# Editing a minibinder against an SCP2 domain-containing protein

The target was an SCP2 domain-containing protein from Actinomycetota.

Target sequence: MPQFLSPQWLTALNQAATQHPGLDDHQKPLTVGYRITDGPHWCIAFTPGAVQVLTDPTPDQDVWFITDRHTASQMAAGTLDPLAAIIDGSMTLGGDPRRLTENQAVADQLSSLLADVPQD

Starting binder sequence: SDEAEELIKELRELAKESKGDVKKYLEFIIKFLVEYSEIKKSKDDKKLEKLFSKYSWVLYQILKRLSEYEEAKDVVKLVKEFLEKNGIKFNQ

The predicted pose of the binder on its target:
Amino acid sequence: MPQFLSPQWLTALNQAATQHPGLDDHQKPLTVGYRITDGPHWCIAFTPGAVQVLTDPTPDQDVWFITDRHTASQMAAGTLDPLAAIIDGSMTLGGDPRRLTENQAVADQLSSLLADVPQD
Amino acid sequence: SDEAEELIKELRELAKESKGDVKKYLEFIIKFLVEYSEIKKSKDDKKLEKLFSKYSWVLYQILKRLSEYEEAKDVVKLVKEFLEKNGIKFNQ
């Protein structure tokens, strides 16, 4: 099992991403960033028919989550609710969060993708 | 505005009788409405739009969670109506 937030973990995340349907043909592309303050940065790009994890360089992002390794690990382990992390300020949003509000299918695919990748 | 102030009063009354996550969700909505009221007094439409953008996703998620609680059903409806009047619509 790859270590959480390692390069191998990000590769596994991208491999899992290829199994997701991405956007419908008429939807505009959407890129969601993840910025771990004491760890890696990556983004997940949603396009019609595809989902892709990008690390270096990352493209411009529409919306992004900012947190730290500790908080991210608790969420990945299922011991911290992501909404609770946002409410208490241990995770914040940047960019334009309305892009997520407008597209529940993207939000659902993000949750499913992150839940499917094993960690150490 | 009067609308936001009345809604804050209703949410505070419910929050006093609430516990756990429901109380936290209601208090977050109250925080948002207080910020809204302060910006509305200044009549700065750009700041107001930024406020709605900043909070839209979190409010959407909170309202989804709150809608599962019978005691919050009426206030969820009122908050949704308030947001829609201000140009914030939620996808089903």

All structures and changes in binding described here were predicted by computer, and none was measured experimentally.

## The L83–I87 patch and neighbouring charges on the target

The first variant made the edit I62→G in binder helix 3, where the isoleucine had rested against the target's L83 and I87. Computed binding went down sharply. Glycine only grazed L83, and nearby contacts shifted, bringing binder D21 near the like-charged target D81. Lost hydrophobic contact and a more flexible helix probably both contributed.

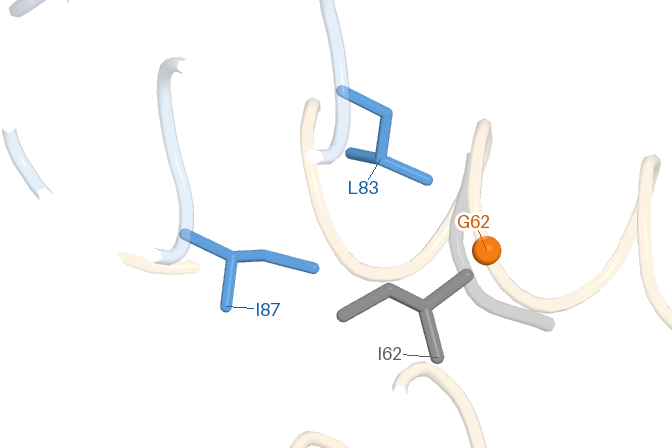
Binder edit I62→G beside target L83 and I87, with the old side chain in gray, the new residue in orange and target residues in blue. Only one of the repeated predictions is pictured each time, with dashes for its possible hydrogen bonds; a bond that most other predictions lack is treated as absent in the text.

The next variant combined R65→P in helix 3 with F90→N in the binder's C-terminal loop. The arginine had formed a salt bridge with target D81 and leaned on L83, while the phenylalanine had touched target T101. Computed binding fell steeply, and the binder could not be placed reliably. Proline may have disrupted the helix as well as removing the bridge, though the two edits could not be separated.

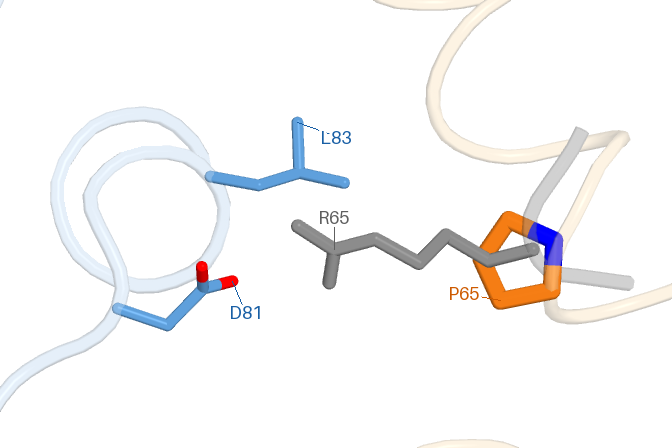
Binder edit R65→P with target D81 and L83.

R65→Q, made alone, replaced the same partner of target D81 and L83 with a neutral amide. Computed binding went down. Glutamine formed no salt bridge and hardly reached L83, and binder Y60 lost its packing against target Q104. Arginine's charge and reach both seemed useful.

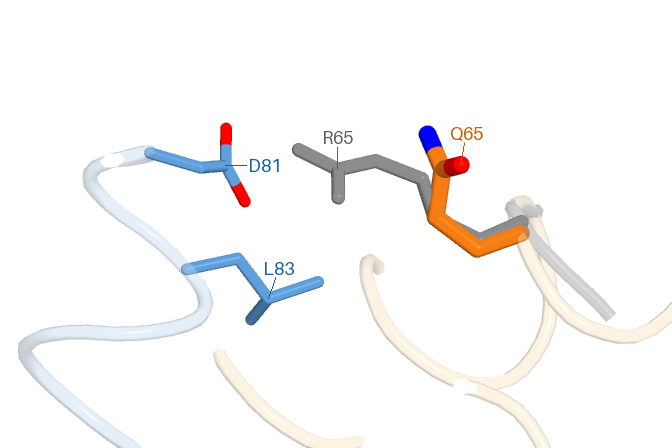
Binder edit R65→Q next to target D81 and L83.

S53→E and I62→Q were then tried together in helix 3. The serine had hydrogen-bonded to target D96 and R98, and the isoleucine had covered target L83 and I87. There was a large drop in computed binding, with no dependable model of the complex. An acid beside D96 or an amide on the hydrophobic patch could each have been responsible.

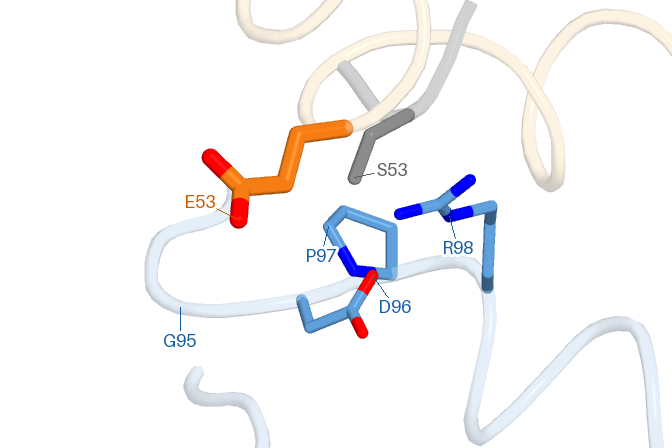
Binder edit S53→E, laid onto the earlier design's pose, with target G95, D96, P97 and R98.

Another variant paired S53→E with R65→A, changing both the serine at target D96 and R98 and the arginine at target D81 and L83. Computed binding again went far down. Alanine made no lasting contact. The glutamate bridged to R98, but binder E49 lost its own bridge to that residue, and binder S56 lost its hydrogen bond to target T101. The new ion pair apparently did not repay these losses.

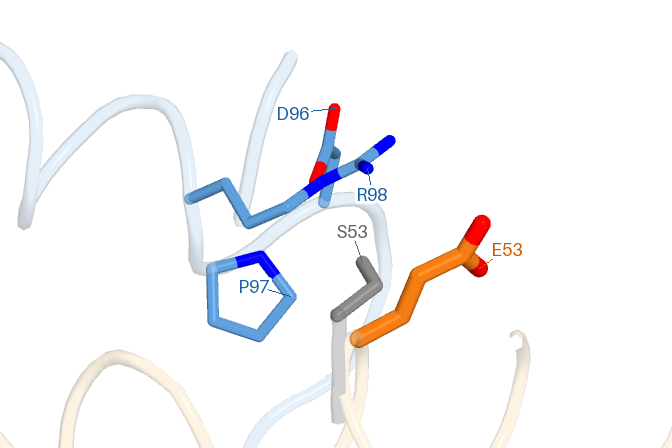
Binder edit S53→E near target D96, P97 and R98.

## Around the target's D96, T101 and I87

S53→T added a methyl group to the side chain that hydrogen-bonded to target D96 and R98. Computed binding was essentially unchanged, so the starting design remained the running best. Threonine touched both residues and kept the bond to R98, suggesting that another small hydroxyl residue could do the job.

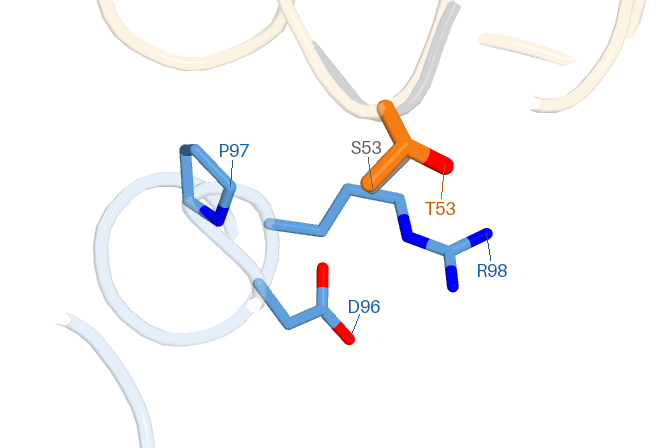
Binder edit S53→T with target D96, P97 and R98.

F90→W enlarged the loop aromatic that lay against target T101. This left computed binding about level. Tryptophan found no consistent contact with the target, so the original contact probably contributed little.

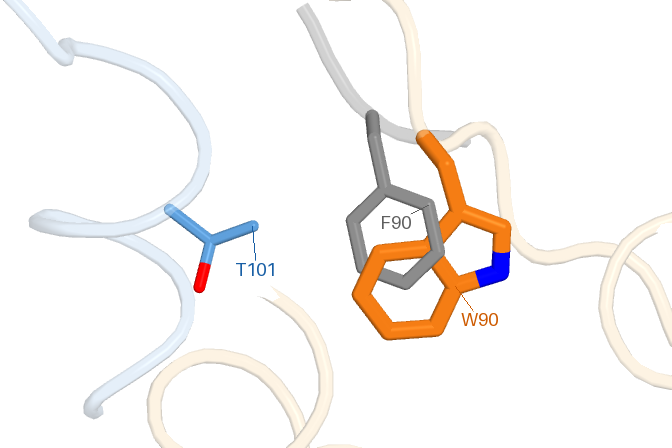
Binder edit F90→W and target T101.

In binder helix 2, F28→Y added a hydroxyl to the ring touching target I87. Computed binding held steady. Tyrosine still met I87, presumably because the ring supplied the contact and the hydroxyl stayed out of the way. Neither aromatic swap was carried forward.

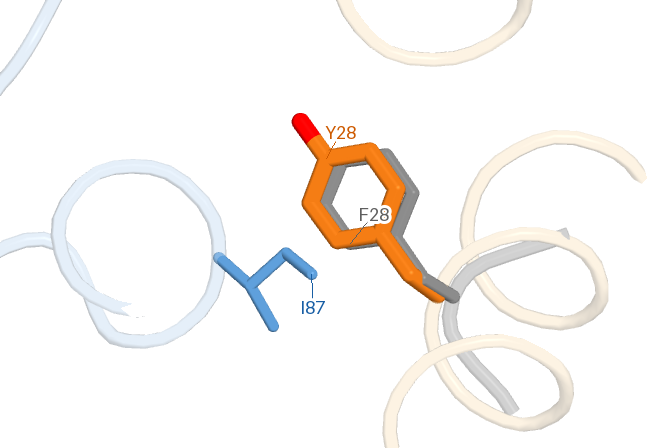
Binder edit F28→Y beside target I87.

S53→D put a short acid in place of the serine bonded to target D96 and R98. Computed binding declined. Aspartate formed a salt bridge with R98 but gave up D96. Binder E49 lost its bridge to R98, and binder S56 and F90 lost their contacts with target T101. As with glutamate, an acid here seemed to compete for an arginine that already had a partner.

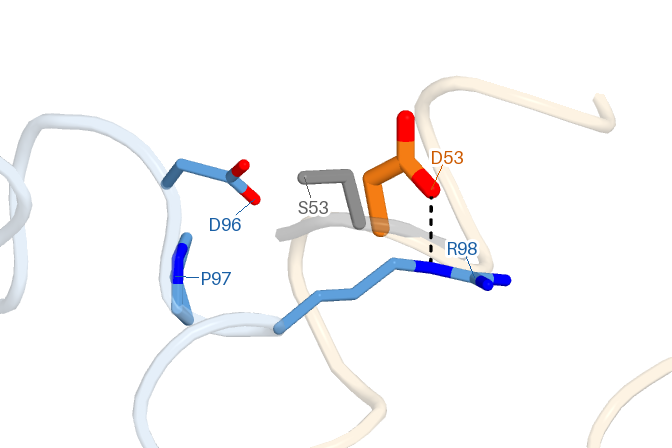
Binder edit S53→D among target D96, P97 and R98.

Y60→V removed a helix 3 ring that lay across target T101 and Q104 and hydrogen-bonded to the latter. Computed binding scarcely moved, and the edit was not kept. Valine only brushed T101, and binder F90 came away from it too. The tyrosine's contacts were apparently worth less than their appearance suggested.

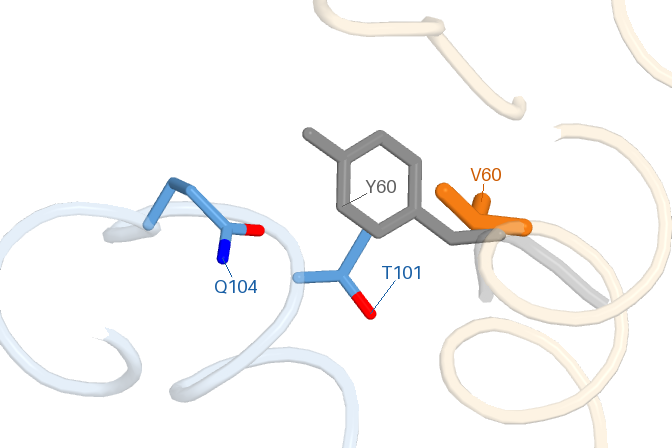
Binder edit Y60→V with target T101 and Q104.

## The target surface from D81 to I87

R65→E reversed the charge of the residue that bridged to target D81 and rested on L83. Computed binding went down. Glutamate retained only a glancing contact with L83. An acid could not pair with D81, and the similar result with glutamine suggested that losing arginine's interactions was the main cost.

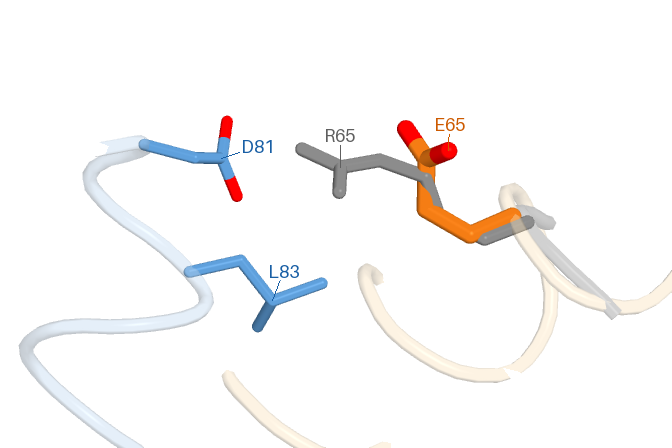
Binder edit R65→E near target D81 and L83.

Y25→Q in helix 2 came together with V58→T in helix 3. The tyrosine had lain against target L83 and I87, and the valine against target I86. Computed binding went up, and this variant became the running best, with both edits carried forward. Threonine, close to valine in shape, kept the I86 contact, while glutamine only skimmed L83 and I87. Binder D21 also came near target D81, normally an unfavourable pairing. These contacts did not explain the gain, and neither edit could be credited alone.

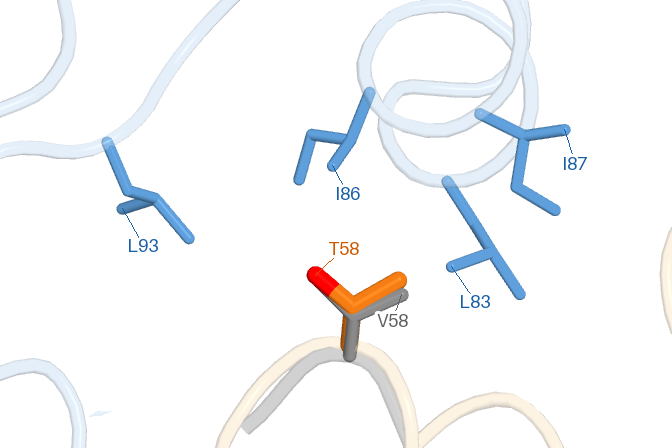
Binder edit V58→T with target L83, I86, I87 and L93.

On that background, R65→H was combined with K89→Q. The arginine still engaged target D81 and L83, whereas the loop lysine had only just reached target T101. Computed binding decreased. Neither new residue held a stable contact, and binder D21 no longer sat near D81. Given the single edits at position 65, the missing arginine was the likelier cause.

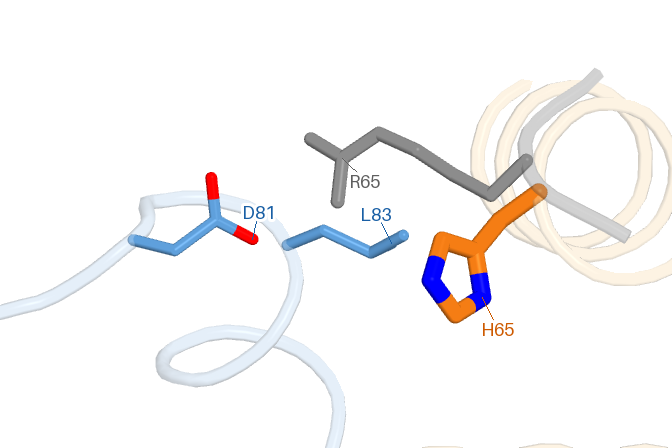
Binder edit R65→H alongside target D81 and L83.

R65→M placed a long, uncharged chain where arginine had met target D81 and L83. The result was lower computed binding. Methionine made little contact with L83, and the salt bridge disappeared. Binder D21 was again clear of D81, but neither that relief nor added hydrophobicity appeared to replace the ion pair.

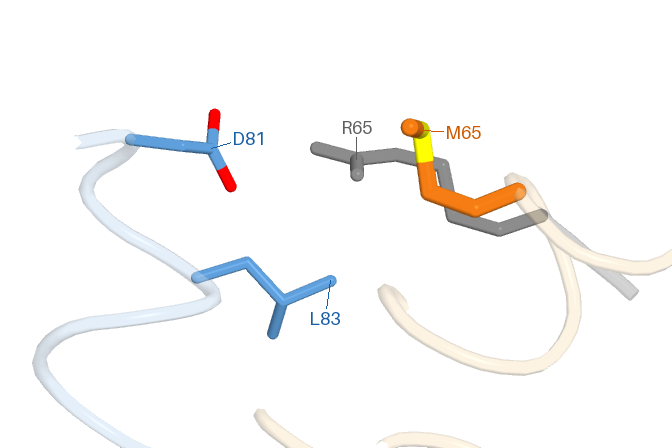
Binder edit R65→M with target D81 and L83.

## The target's R98 and its neighbours

S56→Q lengthened a helix 3 residue that, in the running best, touched target R98 and hydrogen-bonded to T101. Computed binding dropped sharply. Glutamine lay against both residues, and binder W57 gained contact with target P97, but the side-chain hydrogen bond was gone. This spot probably needed a short hydroxyl side chain that let the helix sit close.

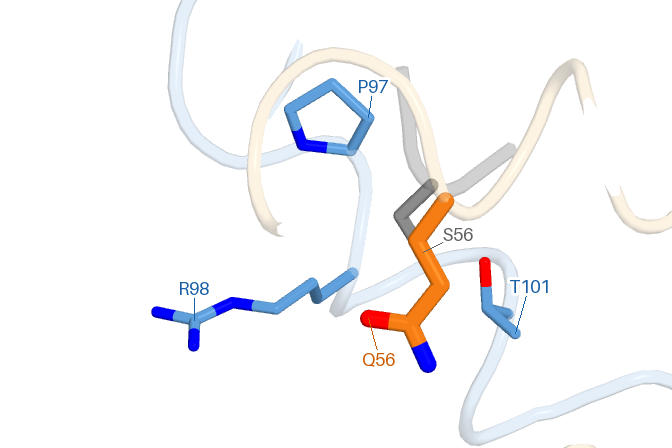
Binder edit S56→Q beside target P97, R98 and T101.

S53→D and Y60→V were next made together. The serine had bonded to target D96 and touched R98, and the tyrosine had engaged target T101 and Q104. Computed binding went down. Aspartate again bridged to R98, which lost its contacts with binder E49 and S56. Valine made only faint contact, although binder K64 gained a hydrogen bond to target Q104. The earlier single edits pointed to aspartate as the likely cause.

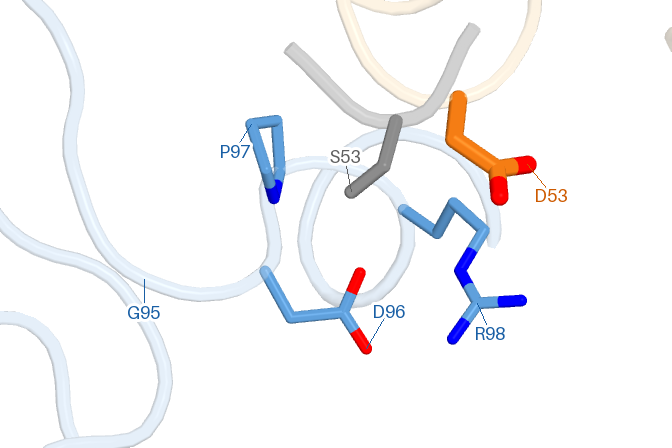
Binder edit S53→D with target G95, D96, P97 and R98.

E49→D shortened the helix 3 acid that formed a salt bridge with target R98. Computed binding rose, and the edit joined the running best. Aspartate kept the same bridge. A shorter chain may have given up less freedom on pairing, but the contacts themselves showed no reason for the gain.

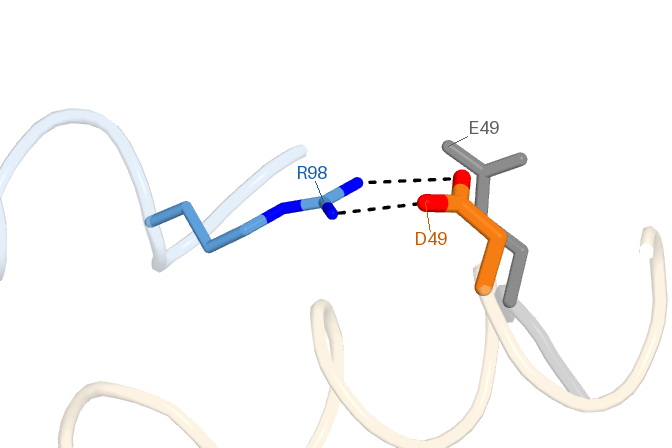
Binder edit E49→D and target R98.

## Along binder helix 3

Q61→E placed a negative charge on a side chain resting against target L83. Computed binding fell. Glutamate, nearly identical in shape, still touched L83, so charge was the likely problem, whether from lying on a hydrophobic surface or from the target's nearby D81.

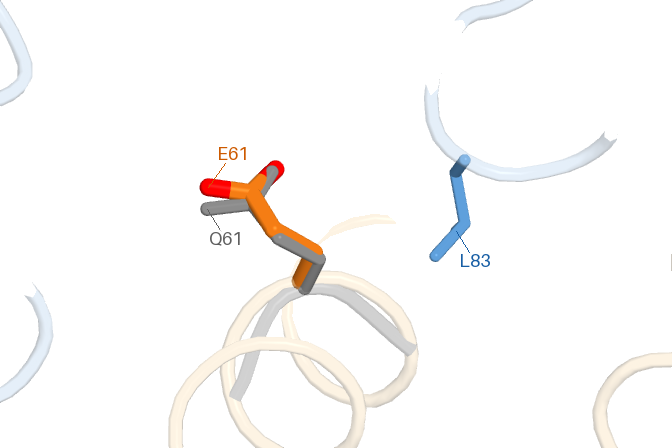
Binder edit Q61→E next to target L83.

S56→K was paired with I62→A. The serine had contacted target R98 and bonded to T101, and the isoleucine had covered target L83 and I87. Computed binding went down a long way, and no trustworthy bound arrangement emerged. A long cation beside R98 and a smaller hydrophobic contact were both plausible causes, consistent with earlier edits at these positions.

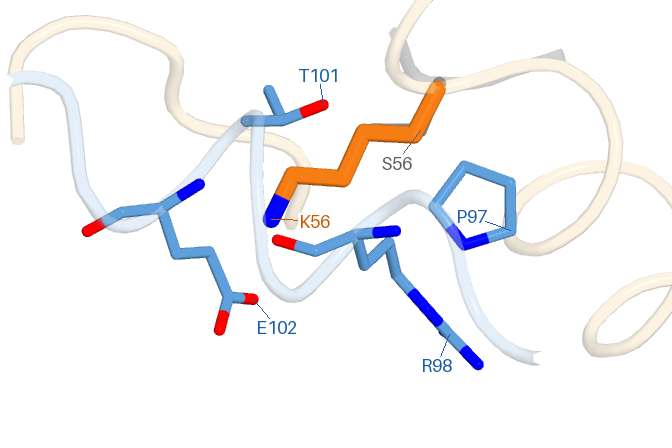
Binder edit S56→K, laid onto the earlier design's pose, with target P97, R98, T101 and E102.

## The whole interface

The best design overall carried Y25→Q, V58→T and E49→D. Its computed binding was far above that of the start, and its interface was predicted with confidence.

Final binder sequence: SDEAEELIKELRELAKESKGDVKKQLEFIIKFLVEYSEIKKSKDDKKLDKLFSKYSWTLYQILKRLSEYEEAKDVVKLVKEFLEKNGIKFNQ

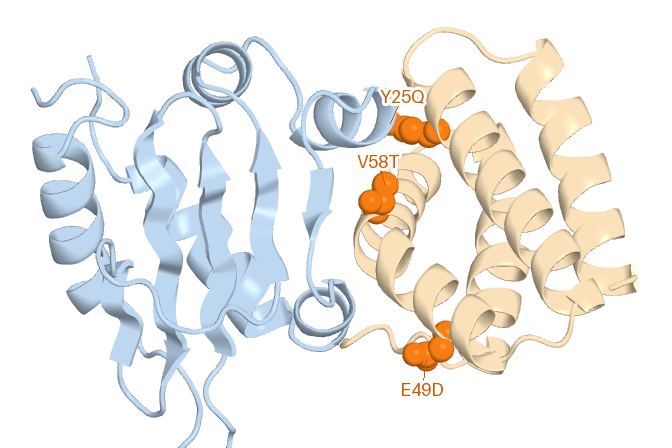
The final complex, with the target in pale blue, the binder in pale orange and side chains that differ from the start as orange spheres.

The predictions favoured a binder whose helix 3 covered the target's hydrophobic surface with a salt bridge on either side. On one side, binder R65 paired with target D81, and every variant lacking it had lower computed binding. On the other, target R98 was best served by aspartate at binder position 49. Between them, the models preferred serine at 56, serine or threonine at 53, neutral glutamine at 61 and a substantial hydrophobic residue, isoleucine, at 62.

Binder W57 lay against target L93, L100, T101 and A107 and looked central, but it was never edited. Binder Q25 and T58 were favoured as a pair, while positions 28, 60 and 90 tolerated the single swaps tried. The predictions argued against acids at 53 or 61, long side chains at 56, and small or polar residues at 62, and against adding a salt bridge that displaced an existing one.